Side-chain substitutions in a minibinder against corrinoid adenosyltransferase

The target was a corrinoid adenosyltransferase from Candidatus Berkelbacteria, or possibly one domain of it. Its largely helical site combined hydrophobic side chains with acidic and arginine-rich patches.

Target sequence: MAVIYTKAGDKGKAKGFRGNAKLKNDIVFEALGTVDELSASLGLSRVSSASLRVREIIEQIQKDLIGLSALLAGSENRSNNIAGRIKQMEEVIDKIKDEIKIESKFILSGENFSSSYLHLSRTICRRAERRIVELAEQDSGANILIPYFNRLSDLLFALALFSSQRISL

Starting 70-residue minibinder: HRRRFRFFFNLDDPEERRDLRRGARFLRRLLKEYDDGDDDDDDDDLDDELLRKVARYSRRFLEFYEENLQ

A model of the two together, with the target as the first chain:
Amino acid sequence: MAVIYTKAGDKGKAKGFRGNAKLKNDIVFEALGTVDELSASLGLSRVSSASLRVREIIEQIQKDLIGLSALLAGSENRSNNIAGRIKQMEEVIDKIKDEIKIESKFILSGENFSSSYLHLSRTICRRAERRIVELAEQDSGANILIPYFNRLSDLLFALALFSSQRISL
Amino acid sequence: HRRRFRFFFNLDDPEERRDLRRGARFLRRLLKEYDDGDDDDDDDDLDDELLRKVARYSRRFLEFYEENLQ
């Protein structure tokens, strides 16, 4: 097997066999960048939300993402309570769905600043999940992250709807 | 008279200032991609309407940020 070695590889990427190590690092780099974009978009929604409840939910998500980014970057596994956070998000989704049904008789199309960035955040979240699925194909340790981003996409959709429905009667 | 934007943050909190800076950097990049008309890949879907709204709101946020936080 030919060893392809470049000076760019000395910057912490490729050092041996052509293939998996370089491809995996490229996937991780893209996943980290996508998670950073997700956090930035969520921050814009958070600072523009009139709802303390929404701001607190988003703040906790941003804290989750710091820990998950560290895992993606190869930080040693500190026990992240991923399963517990998924369960908490499911509870929030269920509660919001009940509240939306109560208030959803006549809603204006949501267009406020916060709901727009929540919709954008959902699309970025789905892109992050796709990158993590790709990573899991080469590193099964990443599989534990997939359910988190899948559920987060559902939560962001619910929050966007909730934020849209809280405008005038 | 002027249109009102309401932002809910604590400028005395360094973490919020950092988060806003990240947001501003993200929006500058997003608007650049939008203005450059990079249309053949990522402007499918209904996302065109969302992107128009996001672009409009992003310009307003950056005006606020540059006038008050930078």
């Amino acid at each position: 097997m030919a060893v392809i070695y470049t000076k760019a590889g000395d910057k912490g990427k490729a050092k041996g066999f052509r293939g998996n190590a370089k491809l995996k690092n490229d996937i991780v780099f893209e996943a980290l960048g996508t998670v950073d974009e997700l956090s930035a978009s969520l921050g814009l929604s958070r600072v523009s939300s009139a709802s303390l409840r929404v701001r607190e939910i988003i703040e906790q998500i941003q804290k989750d993402l710091i820990g998950l980014s560290a895992l993606l970057a190869g930080s040693e596994n500190r026990s992240n309570n991923i399963a517990g956070r998924i369960k908490q998000m499911e509870e929030v989704i269920d509660k919001i769905k009940d509240e939306i049904k109560i208030e959803s008789k006549f809603i204006l199309s949501g267009e406020n600043f916060s709901s727009s960035y929540l919709h954008l955040s959902r699309t970025i979240c789905r892109r992050a999940e796709r990158r993590i699925v790709e990573l899991a194909e080469q590193d099964s340790g990443a599989n534990i992250l997939i359910p988190y981003f899948n559920r987060l996409s559902d939560l962001l959709f619910a929050l966007a709807l909730f934020s849209s429905q809280r405008i005038s009667l | 008279h002027r249109r009102r934007f309401r932002f809910f943050f604590n400028l005395d909190d360094p973490e919020e200032r950092r988060d806003l800076r990240r947001g501003a950097r993200f929006l500058r990049r997003l608007l650049k991609e939008y203005d450059d008309g990079d249309d053949d890949d990522d402007d499918d879907d209904l996302d065109d309407e969302l992107l128009r709204k996001v672009a409009r709101y992003s310009r307003r946020f950056l005006e606020f940020y540059e006038e008050n936080l930078q």

All structures were modeled, and the effects on binding estimated from them have not been tested experimentally. Each variant was made from and compared with the reference, the best design up to that point. Below, substituted residues belong to the binder and their contact partners to the target.

The first variant changed arginine 29 to glutamine and leucine 30 to phenylalanine in helix 2, where Arg29 formed a salt bridge with Glu37 and Leu30 grazed Leu120. It came out far behind in the prediction and could not be placed reliably. Either the lost charge or the added bulk may have been responsible.

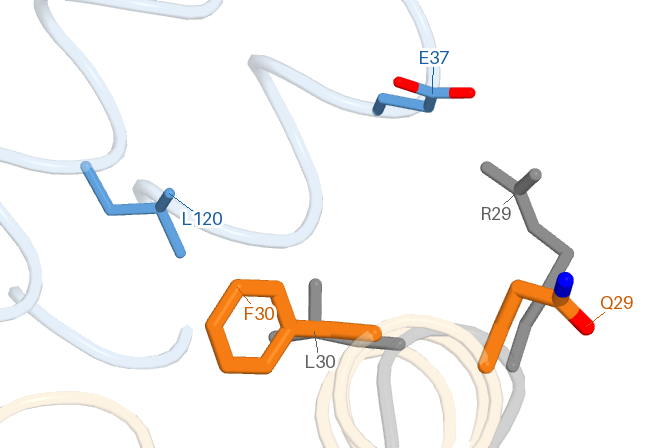
Arginine 29 to glutamine and leucine 30 to phenylalanine, with old side chains gray, new ones orange, and target Glu37 and Leu120 blue. The close-ups each come from a single predicted structure, whose polar contacts are dashed; the text counts only contacts that most of the models share.

Phenylalanine 7 to isoleucine, phenylalanine 8 to tyrosine and leucine 50 to tyrosine came next. Phe7 had lain against Val47, Ser48 and Phe113, Phe8 against Ser48 to Ala50, and Leu50 against Ser116 and His119. The set was predicted to be deleterious, and its uncertain placement left the cause unresolved.

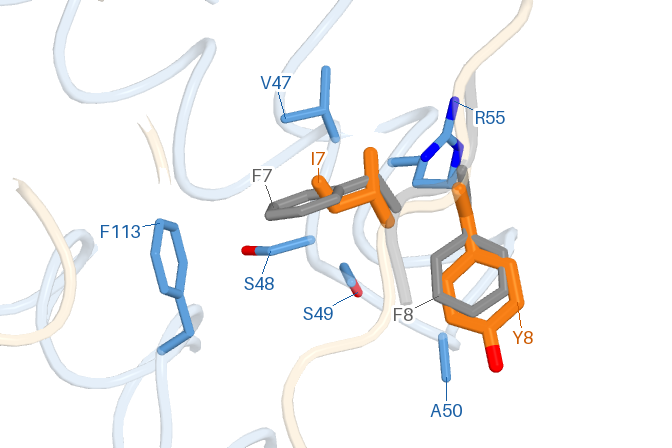
Phenylalanine 7 to isoleucine and phenylalanine 8 to tyrosine, near target Val47 to Ala50 and Phe113.

Phenylalanine 8 to methionine was combined with leucine 27 to lysine and leucine 30 to glutamine. Leu27 had rested on Leu44 and Tyr117. This variant fell far behind in the prediction, with no dependable binding mode. A charge facing that hydrophobic surface was one plausible cause.

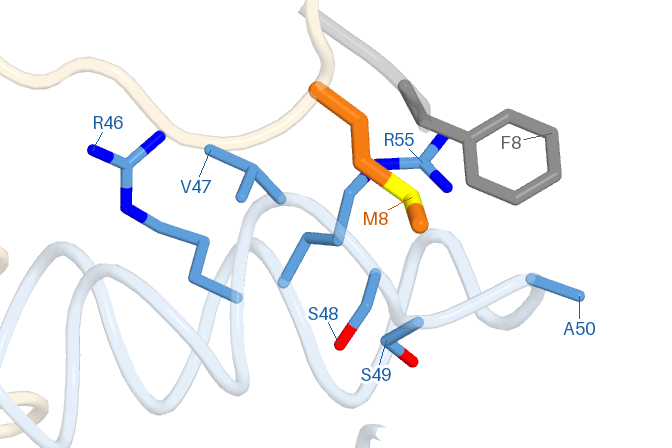
Phenylalanine 8 to methionine, overlaid on the earlier pose near target Arg46 to Ala50.

Leucine 27 to alanine altered the contact with Leu44 and Tyr117 alone. It was predicted to be strongly deleterious, and the binder's position again became uncertain. Leucine probably filled space that a methyl group could not, supporting the interface or the binder's fold.

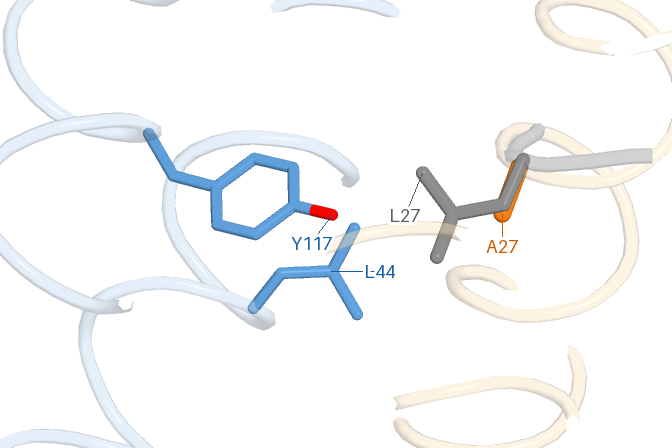
Leucine 27 to alanine, overlaid on the earlier pose beside target Leu44 and Tyr117.

Arginine 6 to asparagine accompanied tyrosine 57 to phenylalanine. Arg6 had brushed Val47 and Ser48, while Tyr57 in helix 4 hydrogen-bonded to the Glu111 backbone. The pair was predicted to be neutral. Phe57 retained the packing on Asn112, Phe113 and Ser116, suggesting that the ring mattered more than the hydroxyl.

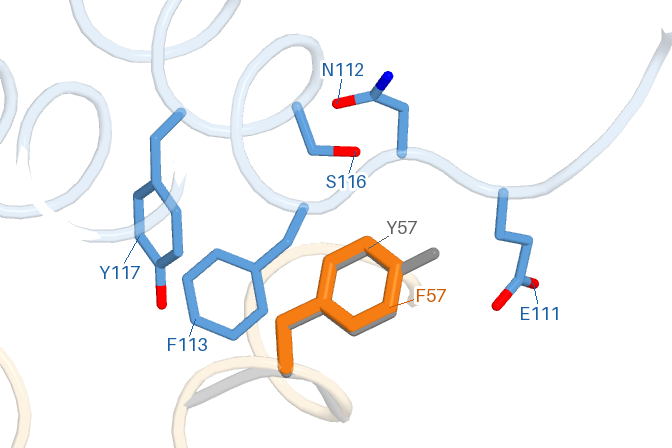
Tyrosine 57 to phenylalanine, with target Glu111, Asn112, Phe113 and Ser116.

Aspartate 19 to glutamate lengthened a helix 2 side chain that paired with Arg46 and hydrogen-bonded to Gln62. It came out ahead in the prediction and became the reference. Both interactions persisted, perhaps with better geometry given the longer reach, and binder Leu46 gained contact with target Thr123.

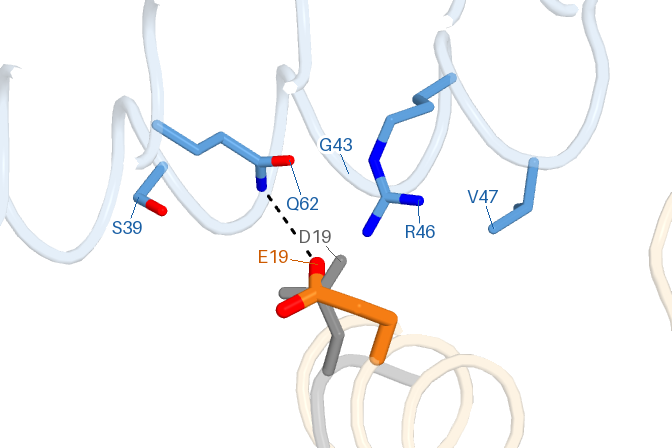
Aspartate 19 to glutamate, with target Arg46, Val47 and Gln62.

In helix 3, aspartate 45 to glutamate replaced a residue that touched Thr123 and formed a salt bridge with Arg126. The prediction was essentially unchanged, so aspartate stayed. Glu45 held no stable contact, implying that this bridge contributed little.

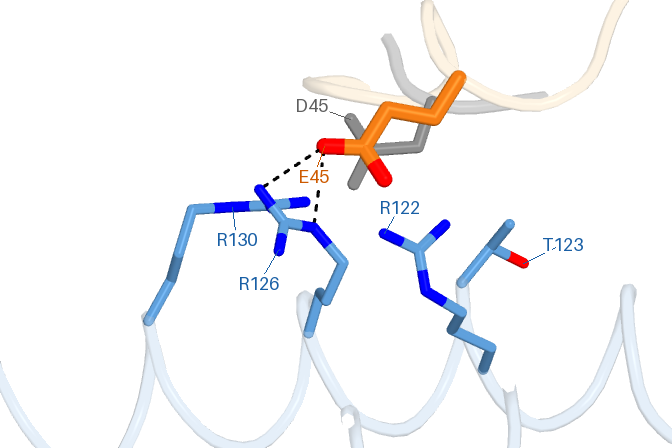
Aspartate 45 to glutamate, with target Thr123 and Arg126.

Phenylalanine 26 to leucine was paired with aspartate 43 to arginine. Phe26 had covered Glu37, Ala40, Ser41, Leu44 and Leu120, whereas Asp43 only skimmed Thr123 and Arg130. Predicted to be beneficial, the pair was carried forward. Leu26 kept Glu37, Ala40 and Ser41, and Arg43 had no lasting partner. The smaller leucine may have fitted the target helix more easily, although neither substitution was tested alone.

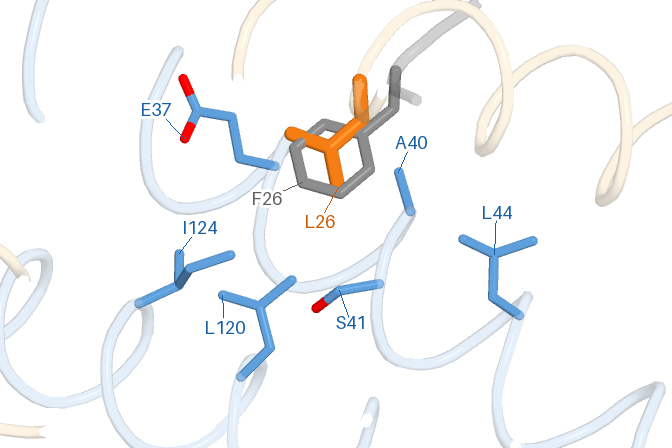
Phenylalanine 26 to leucine, with target Glu37, Ala40, Ser41 and Leu44.

Glutamate 33 to arginine, aspartate 45 to glutamate and leucine 69 to valine followed. Of the original residues, only Asp45 had engaged the target, at Thr123, Arg126 and Arg130. The variant came out behind in the prediction. Glu45 preserved those contacts, but Arg33 lay near target Arg127, suggesting charge repulsion.

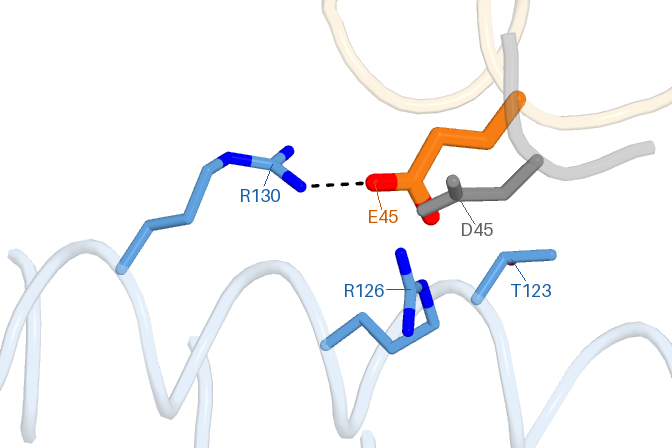
Aspartate 45 to glutamate, with target Thr123, Arg126 and Arg130.

Aspartate 38 to glutamate and aspartate 39 to leucine, at loop positions without steady partners, joined valine 54 to isoleucine in helix 4, where Val54 touched Ser116. The combination was predicted to be beneficial and became the reference. Both loop residues remained unengaged, while Ile54 packed against Ser116 and Tyr117. Its extra carbon may have improved the fit, though a loop effect could not be excluded.

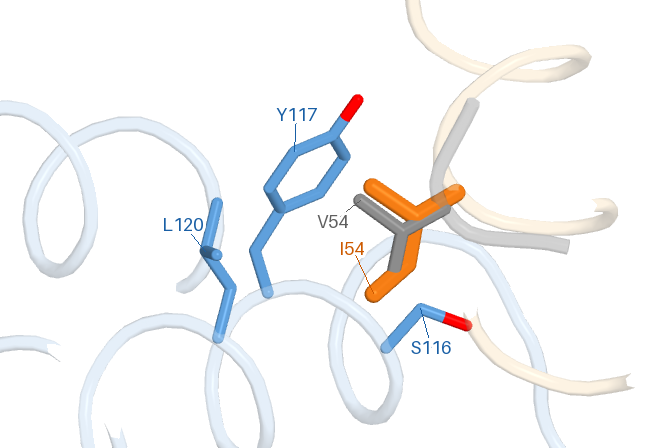
Valine 54 to isoleucine, with target Ser116, Tyr117 and Leu120.

Glutamate 16 to valine replaced a helix 2 residue that contacted Val47 and paired with Arg55. The predicted effect was neutral, and the reference stood. Val16 kept only the Val47 contact, so the salt bridge appeared dispensable.

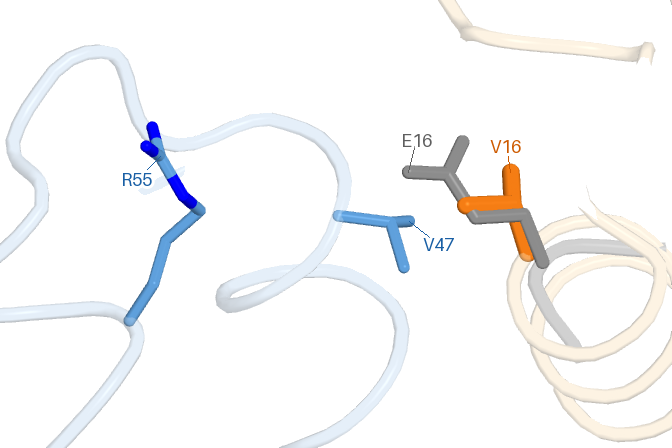
Glutamate 16 to valine, with target Val47 and Arg55.

Leucine 50 to glutamine put a polar group where helix 4 met Glu111 and His119. It came out level in the prediction and was not retained. Gln50 scarcely reached either residue, suggesting that this packing was secondary.

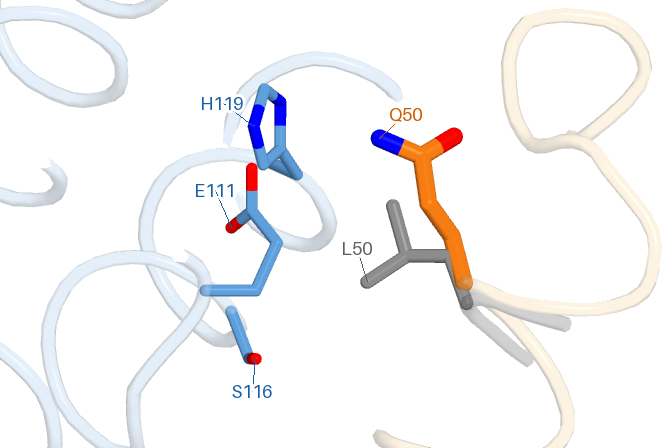
Leucine 50 to glutamine, with target Glu111, Ser116 and His119.

Glutamate 19 to histidine removed the acid that engaged Arg46, Val47 and Gln62. This too was predicted to be neutral and was set aside. His19 hydrogen-bonded to Arg46 and lay against Gly43 and Val47, which may have offset the lost salt bridge.

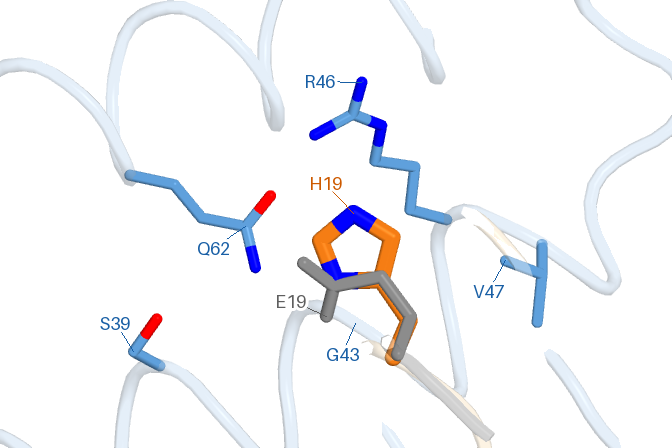
Glutamate 19 to histidine, with target Gly43, Arg46, Val47 and Gln62.

Phenylalanine 5 to leucine was tried with aspartate 45 to glutamate and leucine 50 to glutamine. Phe5 in helix 1 had touched Phe113 and Leu169. Together they were predicted to be deleterious. Leu5 reached only Phe113, binder Lys53 lost its hydrogen bond, and binder Arg43 approached target Arg127. Since the other two substitutions had been neutral singly, the missing ring was a likely, though unisolated, cause.

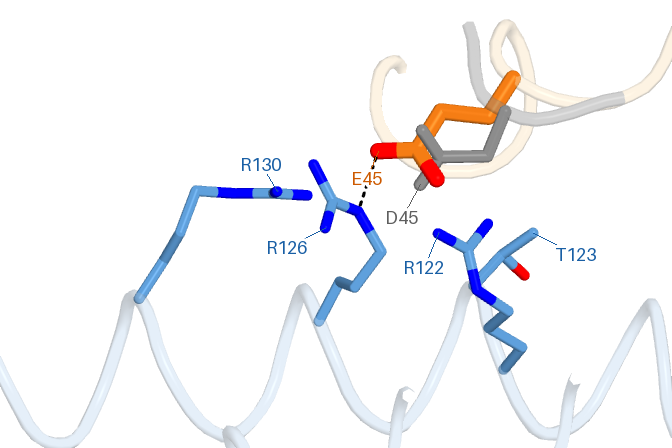
Aspartate 45 to glutamate, near target Arg126 and Arg130.

Another variant combined phenylalanine 8 to tyrosine, glutamate 16 to alanine and aspartate 45 to glutamate. Phe8 had spanned Ser48 to Ala50, Ser168 and Leu169. The prediction put this variant behind. Tyr8 exchanged Ser168 and Leu169 for Arg55 and a backbone hydrogen bond with Val47, while Ala16 and Glu45 largely disengaged. Several small losses may have accumulated.

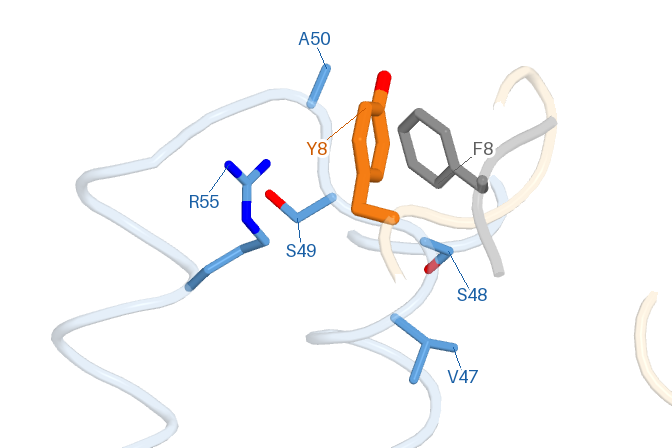
Phenylalanine 8 to tyrosine near target Val47 to Ala50 and Arg55, with the old binder overlaid on the new pose.

Arginine 4 to alanine, at a position just reaching Leu169, was coupled with aspartate 45 to glutamate. The pair was predicted to be neutral, leaving the reference in place. Ala4 had no steady partner and Glu45 still paired with Arg126, so Arg4 seemed to add little.

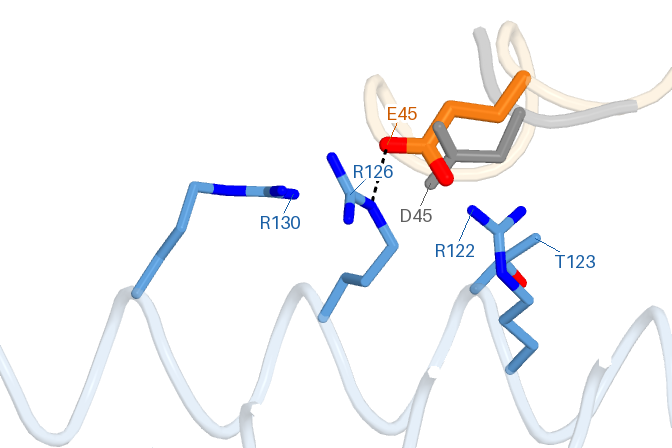
Aspartate 45 to glutamate, beside target Arg122 and Arg126.

Glutamate 16 to glycine, leucine 26 to alanine and phenylalanine 61 to tryptophan were made together. Glu16 had met Val47 and Arg55, Leu26 the surface around Ala40, and Phe61 both Leu44 and Phe113. The result came out far behind in the prediction. Trp61 kept both partners, but Gly16 lost its contacts and Ala26 only grazed Ala40. Lost packing, a helix loosened by glycine and the bulk of tryptophan could each have contributed.

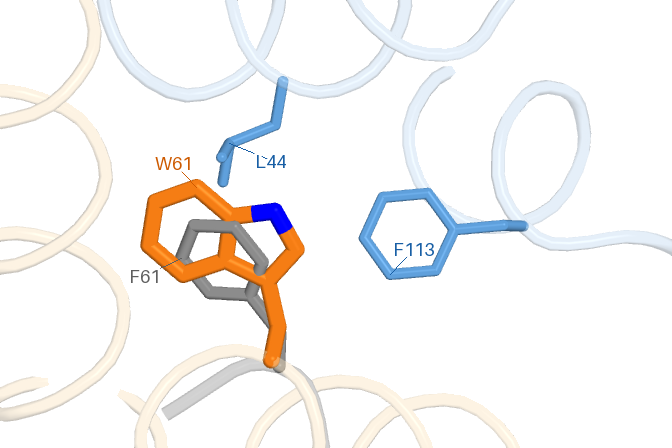
Phenylalanine 61 to tryptophan, with target Leu44 and Phe113.

Aspartate 45 to glutamate was also paired with lysine 53 to glutamate. Lys53 in helix 4 had hydrogen-bonded to the Glu111 backbone. This was predicted to be deleterious. Glu45 bridged to Arg126 and Arg130, whereas Glu53 merely brushed Ser116. Because the neutral Gln50 variant had also lost that hydrogen bond, placing an acid near target Glu111 was perhaps the greater problem.

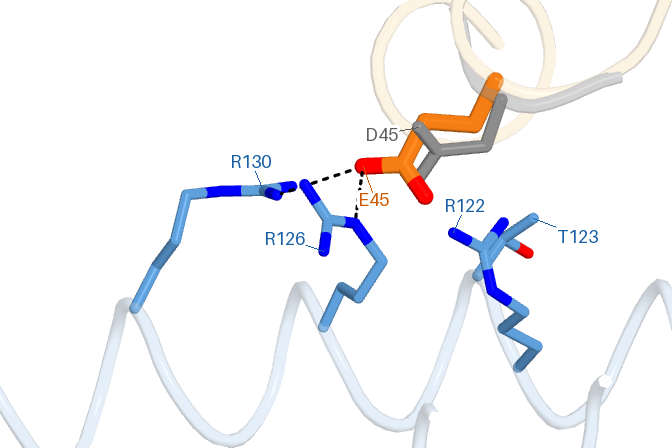
Aspartate 45 to glutamate, among target Arg122, Thr123, Arg126 and Arg130.

The best design overall carried Glu19, Leu26, Glu38, Leu39, Arg43 and Ile54. It came out far ahead of the start in the prediction, with a confidently modeled interface.

Final sequence: HRRRFRFFFNLDDPEERRELRRGARLLRRLLKEYDDGELDDDRDDLDDELLRKIARYSRRFLEFYEENLQ

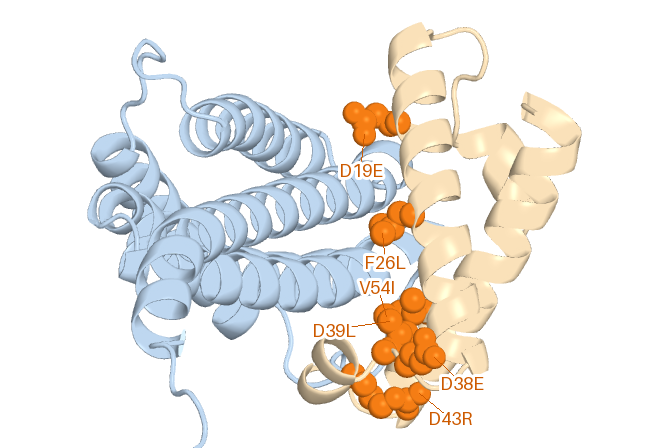
The final complex, with the target pale blue, the binder pale orange and substituted side chains as orange spheres.

The predictions favored a hydrophobic center, with binder Leu27, Ile54 and Phe61 and a ring at position 57 covering target Leu44, Phe113 and Tyr117. Leu27 had the clearest individual support. Combined substitutions pointed more tentatively to leucine at binder position 26 and phenylalanines at 5 and 8. Around this center, the favored design placed glutamate rather than aspartate at 19 against target Arg46, although histidine did about as well. It also kept binder Arg22 and Arg29 opposite target Asp36 and Glu37, binder Lys53 beside target Glu111, and helix 3 acids facing the target's arginines. Binder positions 16, 45 and 50 tolerated the single substitutions tried. The predictions argued against shrinking binder Leu27 and, less directly, against a charge at 27, alanine at 26, an acid at 53 or added positive charge at 33 near target Arg127.